Our starting design is a helical minibinder of 77 residues, set against a CopG-family ribbon-helix-helix protein from the Rhizobium/Agrobacterium group. Every structure and binding effect we discuss is inferred by computation rather than observed.

The target: MHLAENDNAATLTLVTNEETVARYRALRKQLDVESDAELVDLALEARDHSSLRTAANATQTKMATSLSLTLPRETLATLAEERMRTGKSYEETIREALRMLASLALSEPAFTAIELAS

The starting binder: SKKVSPEKQKKIDAAIAEFKAAGDDQKNREAAIAKVYKVFGFSEKSAKRLGKSNAKYIKDNGADIEDVVERIIYNNA

Here is the predicted structure of the unmutated complex.
């Protein structure tokens, strides 16, 4: 058996918005990561360390765009545990994590200066 | 609040000084910013990637290191 990916990896298909797909692609390029797992793990790490977890989600875009991610067992287990703990879908968890990572990696000041809630 | 401990602030201030001392040496700039992320518990691999990204932003936009670090503190304190 040939494994082109980590053992026991699976494809997770998210129905999300165009902004999230564009953000995913920008992050892949900016961070020069070589796998979906590498980017998702980094995004989850960024979210875990961020005080901005409840940052604005004011996007009113249509949730009709597919994003397919090949993720190893460890990452899928983390997402499943998070879903059980928080009640958020895999798509919502990943979308929020990517948004947080973008604020750290793409240096988009308008999003990192979300002081409107104060 | 968005405070960090005096111990963390000392390490962050040292990283800012390291960044400034690097001048135009992009690899040393990246390493300096990576140290800020390590203060907040990012893995070595993640800190390096984020340091590279932010050093590129500073180079491309002429941004101040202090503004970038303040955002990192705000996001992670």

The binder's third helix lies across the target, with Arg49 forming a salt bridge to the target's Glu38 and Leu50 resting on its Leu104 and Ala105. From the preceding loop, Phe42 covers the target's Glu45, Ala46 and His49. The fourth helix reaches the target's Ser107 through Arg71, and its Ser50 to Leu52 stretch through Tyr74 and Asn75. Each step mutates the best design so far, the incumbent.

We begin with Phe42 to Arg and Leu50 to Trp, and the binder is expected to bind less tightly. No reliable pose emerges. A charge replaces one hydrophobic contact and a bulky ring the other, and either could be responsible.

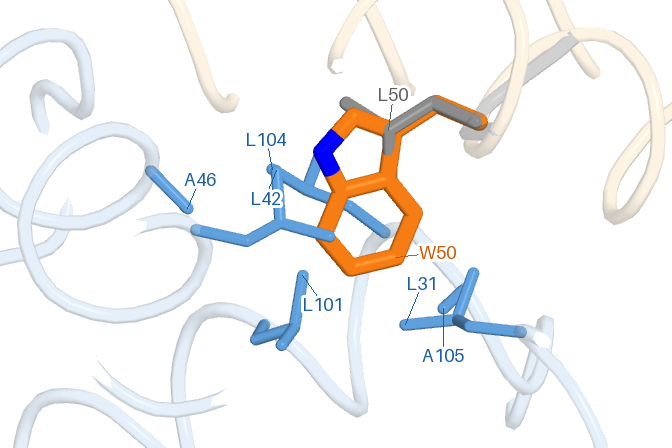
Leu50 to Trp, overlaid on the earlier pose near the target's Leu42, Leu101, Leu104 and Ala105, with the old side chain gray, the new one orange and target residues blue. Only one of the repeated predictions is pictured each time, with dashes for its possible hydrogen bonds; a bond that most other predictions lack is treated as absent in the text.

For the binder carrying Ala77 to Gly, predicted association is on par with the incumbent. This terminal alanine only grazes the target's Ser51, and glycine makes no lasting contact, so the methyl group seems dispensable.

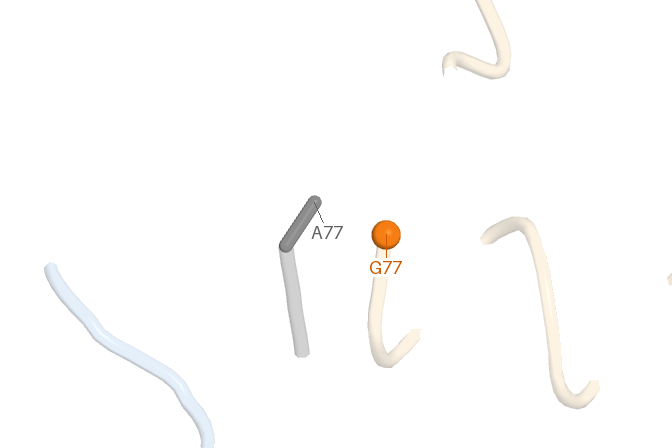
Ala77 to Gly, with no target residue near enough to draw.

The Phe40 to Ile variant is predicted to bind about as well. At the end of the second helix, Phe40 hydrogen-bonds through its backbone to the target's His49, which isoleucine merely brushes. Hydrogen bonds from the binder's Ser53, Asn54 and Asn75 also go, apparently at little cost.

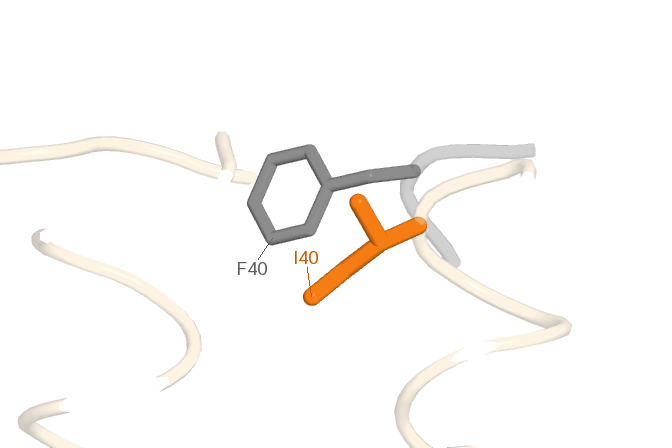
Phe40 to Ile, with no target residue close enough to show.

Next we try Arg71 to Gln, and modelled binding holds steady. Glutamine still leans on the target's Ser107 but loses the hydrogen bond. The pose shifts, and gains elsewhere, including a bond from the binder's Asn76 to the target's Leu104 backbone, may offset the losses.

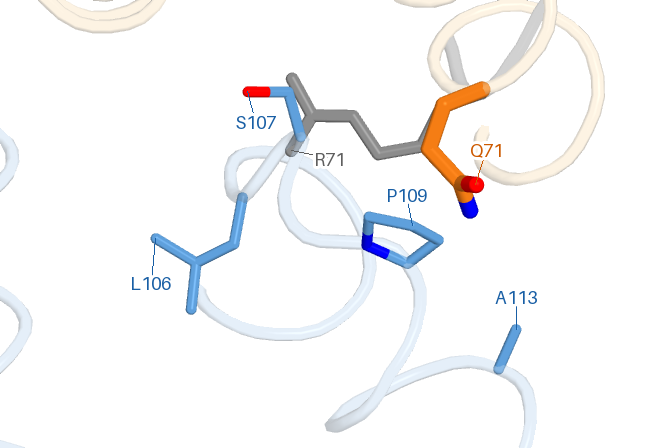
Arg71 to Gln, with the old binder laid onto the new pose, near the target's Leu106, Ser107 and Pro109.

Relative to the incumbent, Phe42 to Glu makes the predicted interaction weaker. The binder has no dependable placement, and this time one mutation suffices. Glutamate removes the ring and puts a negative charge near the target's Glu45, so lost packing and repulsion are both plausible causes.

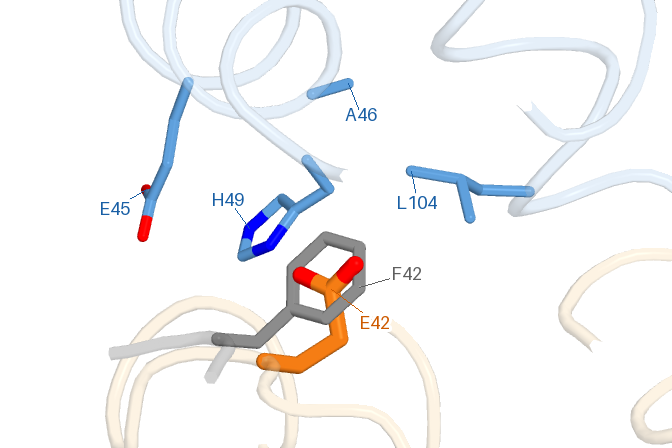
Phe42 to Glu beside the target's Glu45, Ala46, His49 and Leu104.

For Tyr74 to His, the computed change in binding is negligible. Tyrosine lies against the target's Leu52, while the smaller histidine hardly reaches it. That contact appears to contribute little.

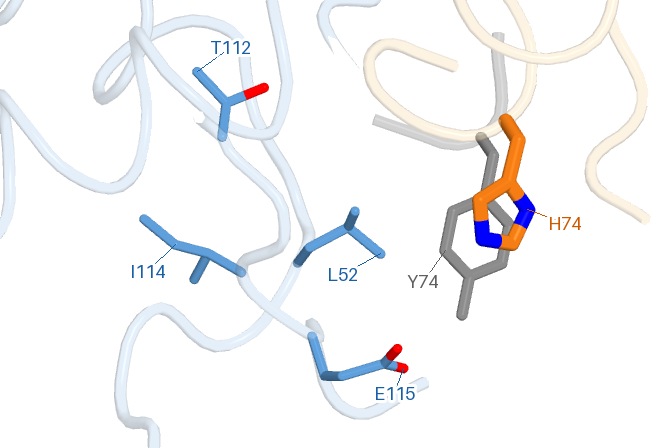
Tyr74 to His near the target's Leu52, Ile114 and Glu115.

With Arg71 to Ala, the binder is expected to bind about as tightly. Alanine gives up the target's Ser107 altogether, the pose shifts, and some hydrogen bonds elsewhere disappear. Together with the glutamine result, this suggests that the arginine is optional in this design.

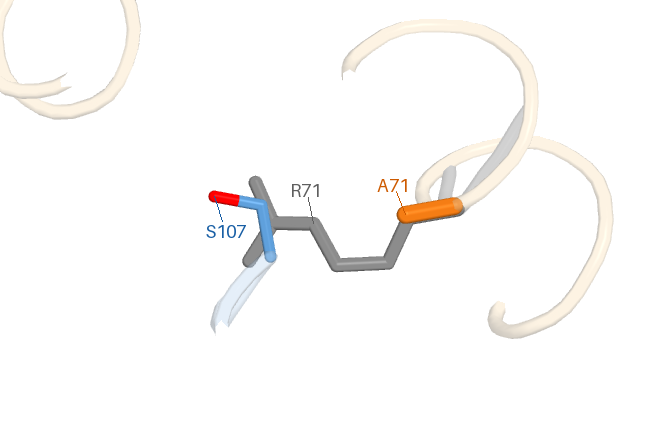
Arg71 to Ala near the target's Ser107, with the old binder laid onto the new pose.

For the binder carrying Leu50 to Asn and Arg71 to Lys, predicted association is disfavored relative to the incumbent. The model cannot settle on a pose. Since position 71 tolerates glutamine and alanine, suspicion falls on placing a polar amide against the target's Leu104 and Ala105, though that mutation is never tested alone.

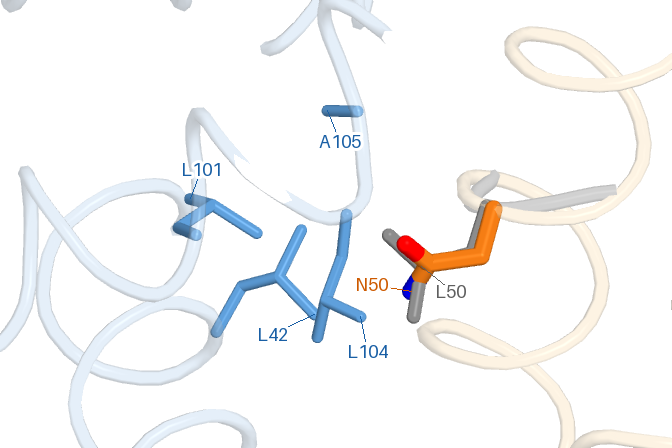
Leu50 to Asn, overlaid on the earlier pose near the target's Leu42, Leu101, Leu104 and Ala105.

The variant with Lys56 to Glu and Tyr57 to Lys is predicted to bind about as well. On the third helix, position 56 loses a glancing touch with the target's Gln30, while position 57 trades the target's Ser107 for Gln30 and Phe111. The binder's Val68 also meets Phe111. It looks like an even exchange.

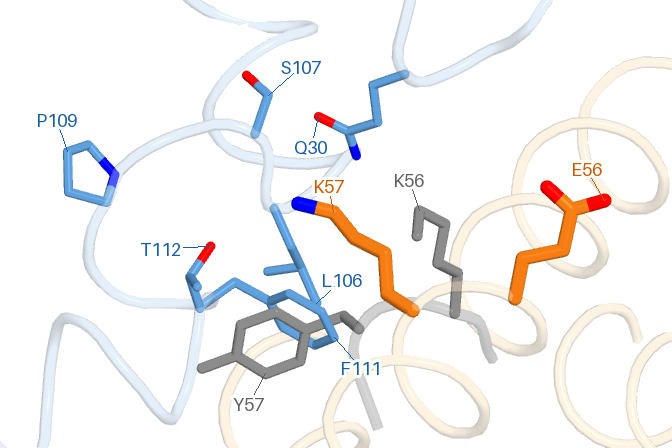
Lys56 to Glu and Tyr57 to Lys near the target's Gln30, Ser107 and Phe111.

Now we try Asn75 to Phe, and modelled binding rises sharply. Asparagine already sits against the target's Leu52 and Leu104, with its backbone bonded to Ser50 and Ser51. Phenylalanine keeps all of this and extends to the target's Met100 and Ser103. The ring probably fills a largely hydrophobic pocket that the small amide suited poorly, outweighing a lost hydrogen bond from the binder's Tyr37. This becomes the incumbent.

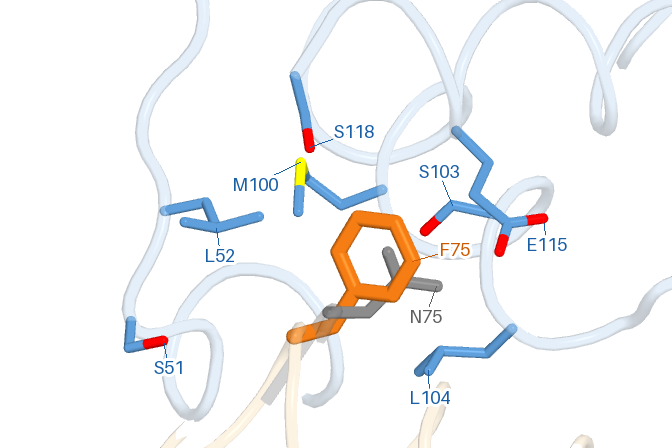
Asn75 to Phe among the target's Ser51, Leu52, Met100, Ser103 and Leu104.

Relative to that incumbent, Ser43 to Lys and Arg49 to Tyr make the predicted interaction stronger. Loop position 43 keeps its backbone bond to the target's Glu45, swapping serine's side-chain bond for packing. Tyr49 gives up arginine's salt bridge and its bonds to the target backbone, but lies against the target's Leu31, Val33 and Glu38, and hydrogen-bonds to that glutamate. A ring with a polar tip may suit this mixed surface, and lysine may suit the nearby acid. We cannot divide the credit, and both carry forward.

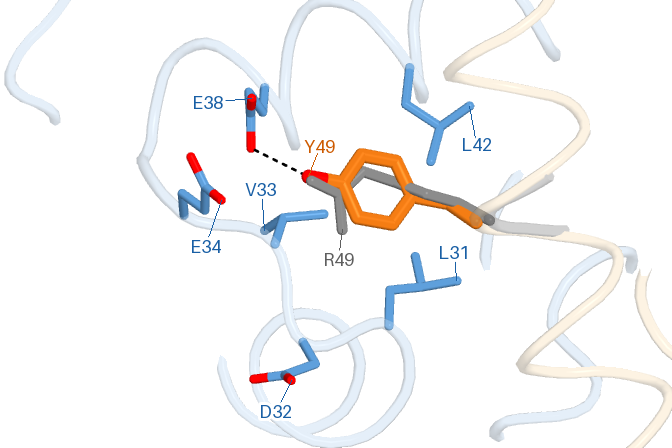
Arg49 to Tyr near the target's Leu31, Val33, Glu38 and Leu42.

For Ala77 to Tyr, the computed change in binding is a large decrease. Where alanine just touches the target's Ser51, the new residue makes a backbone hydrogen bond to it. The contacts do not explain the loss.

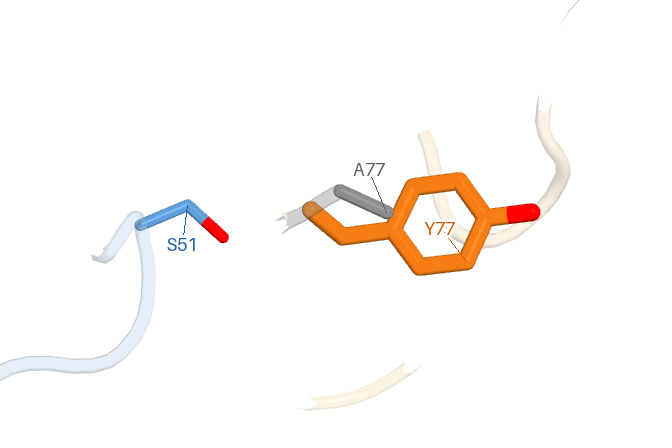
Ala77 to Tyr beside the target's Ser51.

With Lys43 to Tyr and Lys45 to Asn, the binder is expected to bind far less tightly. Tyr43 keeps the same contacts with the target's Glu45, but Asn45, early in the third helix, loses lysine's salt bridge to the target's Glu38. Removing two positive charges from beside an acidic patch is the likely problem, with the broken bridge its visible sign.

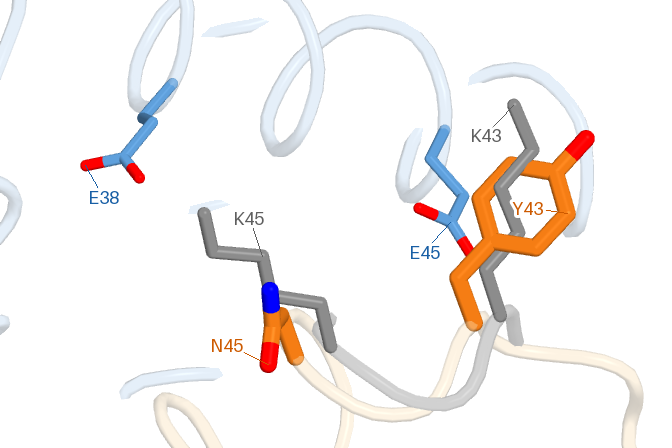
Lys43 to Tyr and Lys45 to Asn near the target's Glu38 and Glu45.

For the binder carrying Glu66 to Tyr and Asn76 to Leu, predicted association is favored over the incumbent. Both sit on the fourth helix, but position 66 makes no steady contact before or after. Leu76 settles against the target's His49 and Leu104, which asparagine only skimmed. The binder's Phe75 also gains the target's Ala110 and Phe111, and Arg71 bonds to the target's Glu108 backbone. Leucine's added hydrophobic cover is the likelier cause, although it is not isolated. The pair joins the incumbent.

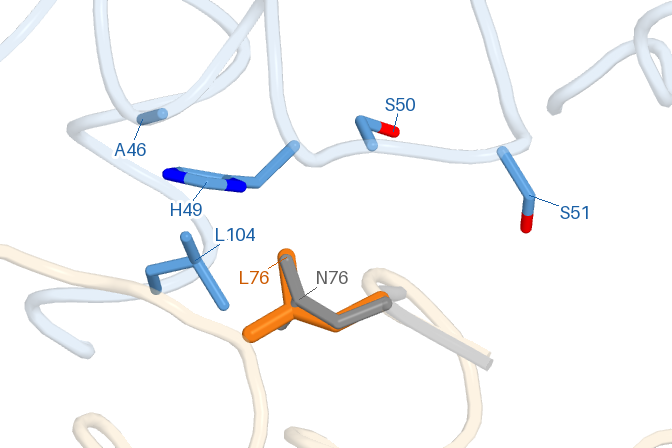
Asn76 to Leu near the target's Ala46, His49, Ser50 and Leu104.

The variant with Phe42 to Leu and Leu50 to Phe is predicted to bind far worse. The smaller residue at 42 loses the target's Ala46, while Phe50 adds the target's Leu101 and Ala105. Elsewhere, the binder's Phe75 loses the target's Met100, and hydrogen bonds from Phe40 and Asn54 disappear. Both replacements are hydrophobic, so shape probably matters: one site may be underfilled, or the other crowded.

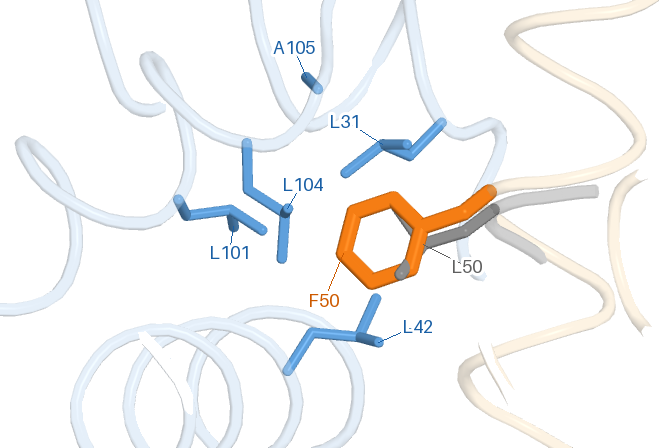
Leu50 to Phe among the target's Leu31, Leu42, Leu101, Leu104 and Ala105.

We try Lys2 to Arg and Asn54 to Phe, and modelled binding drops. Near the N-terminus, arginine loses lysine's hydrogen bond to the target's Ser51. On the third helix, Phe54 covers the target's Leu104, Ala105 and Leu106 but cannot make asparagine's bond to the Leu104 backbone. The binder's Tyr49, Leu50 and Ser53 also lose contacts, suggesting that the ring unsettles its neighbors, though the two mutations are not separated.

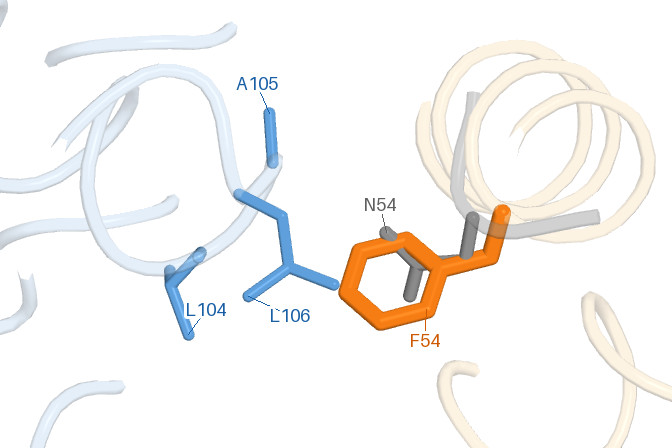
Asn54 to Phe beside the target's Leu104, Ala105 and Leu106.

The best design overall therefore carries Ser43 to Lys, Arg49 to Tyr, Glu66 to Tyr, Asn75 to Phe and Asn76 to Leu. It is predicted to bind far better than the start, with a confidently modelled interface.

Its sequence: SKKVSPEKQKKIDAAIAEFKAAGDDQKNREAAIAKVYKVFGFKEKSAKYLGKSNAKYIKDNGADIYDVVERIIYFLA

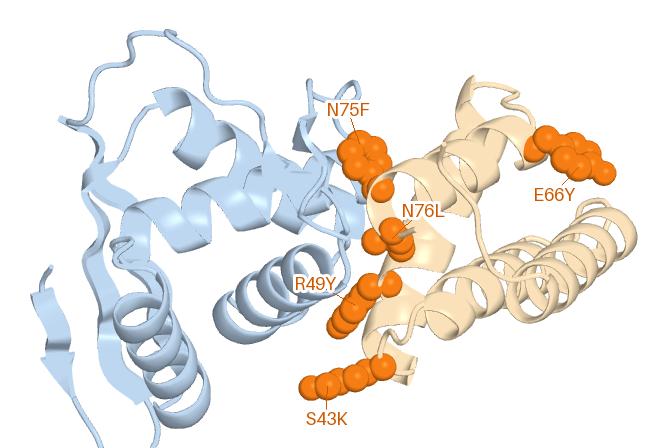
The final complex, with the target pale blue, the binder pale orange and side chains that differ from the start as orange spheres.

So what does this target want? The predictions favor well-fitted hydrophobic cover around its Leu104. The clearest case is phenylalanine at binder position 75, reaching the target's Leu52 and Met100. They also favor keeping the binder's Phe42 and, on evidence from paired mutations, having leucine at 50 and 76 and asparagine at 54. Facing the target's Glu38 and Glu45, they favor lysines at binder positions 43 and 45 and tyrosine at 49.

Binder positions 40, 56, 57, 71 and 74 look tolerant, at least in the starting design. The predictions argue against a charge at 42 and tyrosine at 77 and, less certainly, against a polar or larger residue at 50, a ring at 54, or stripping positive charge from beside the target's acidic patch.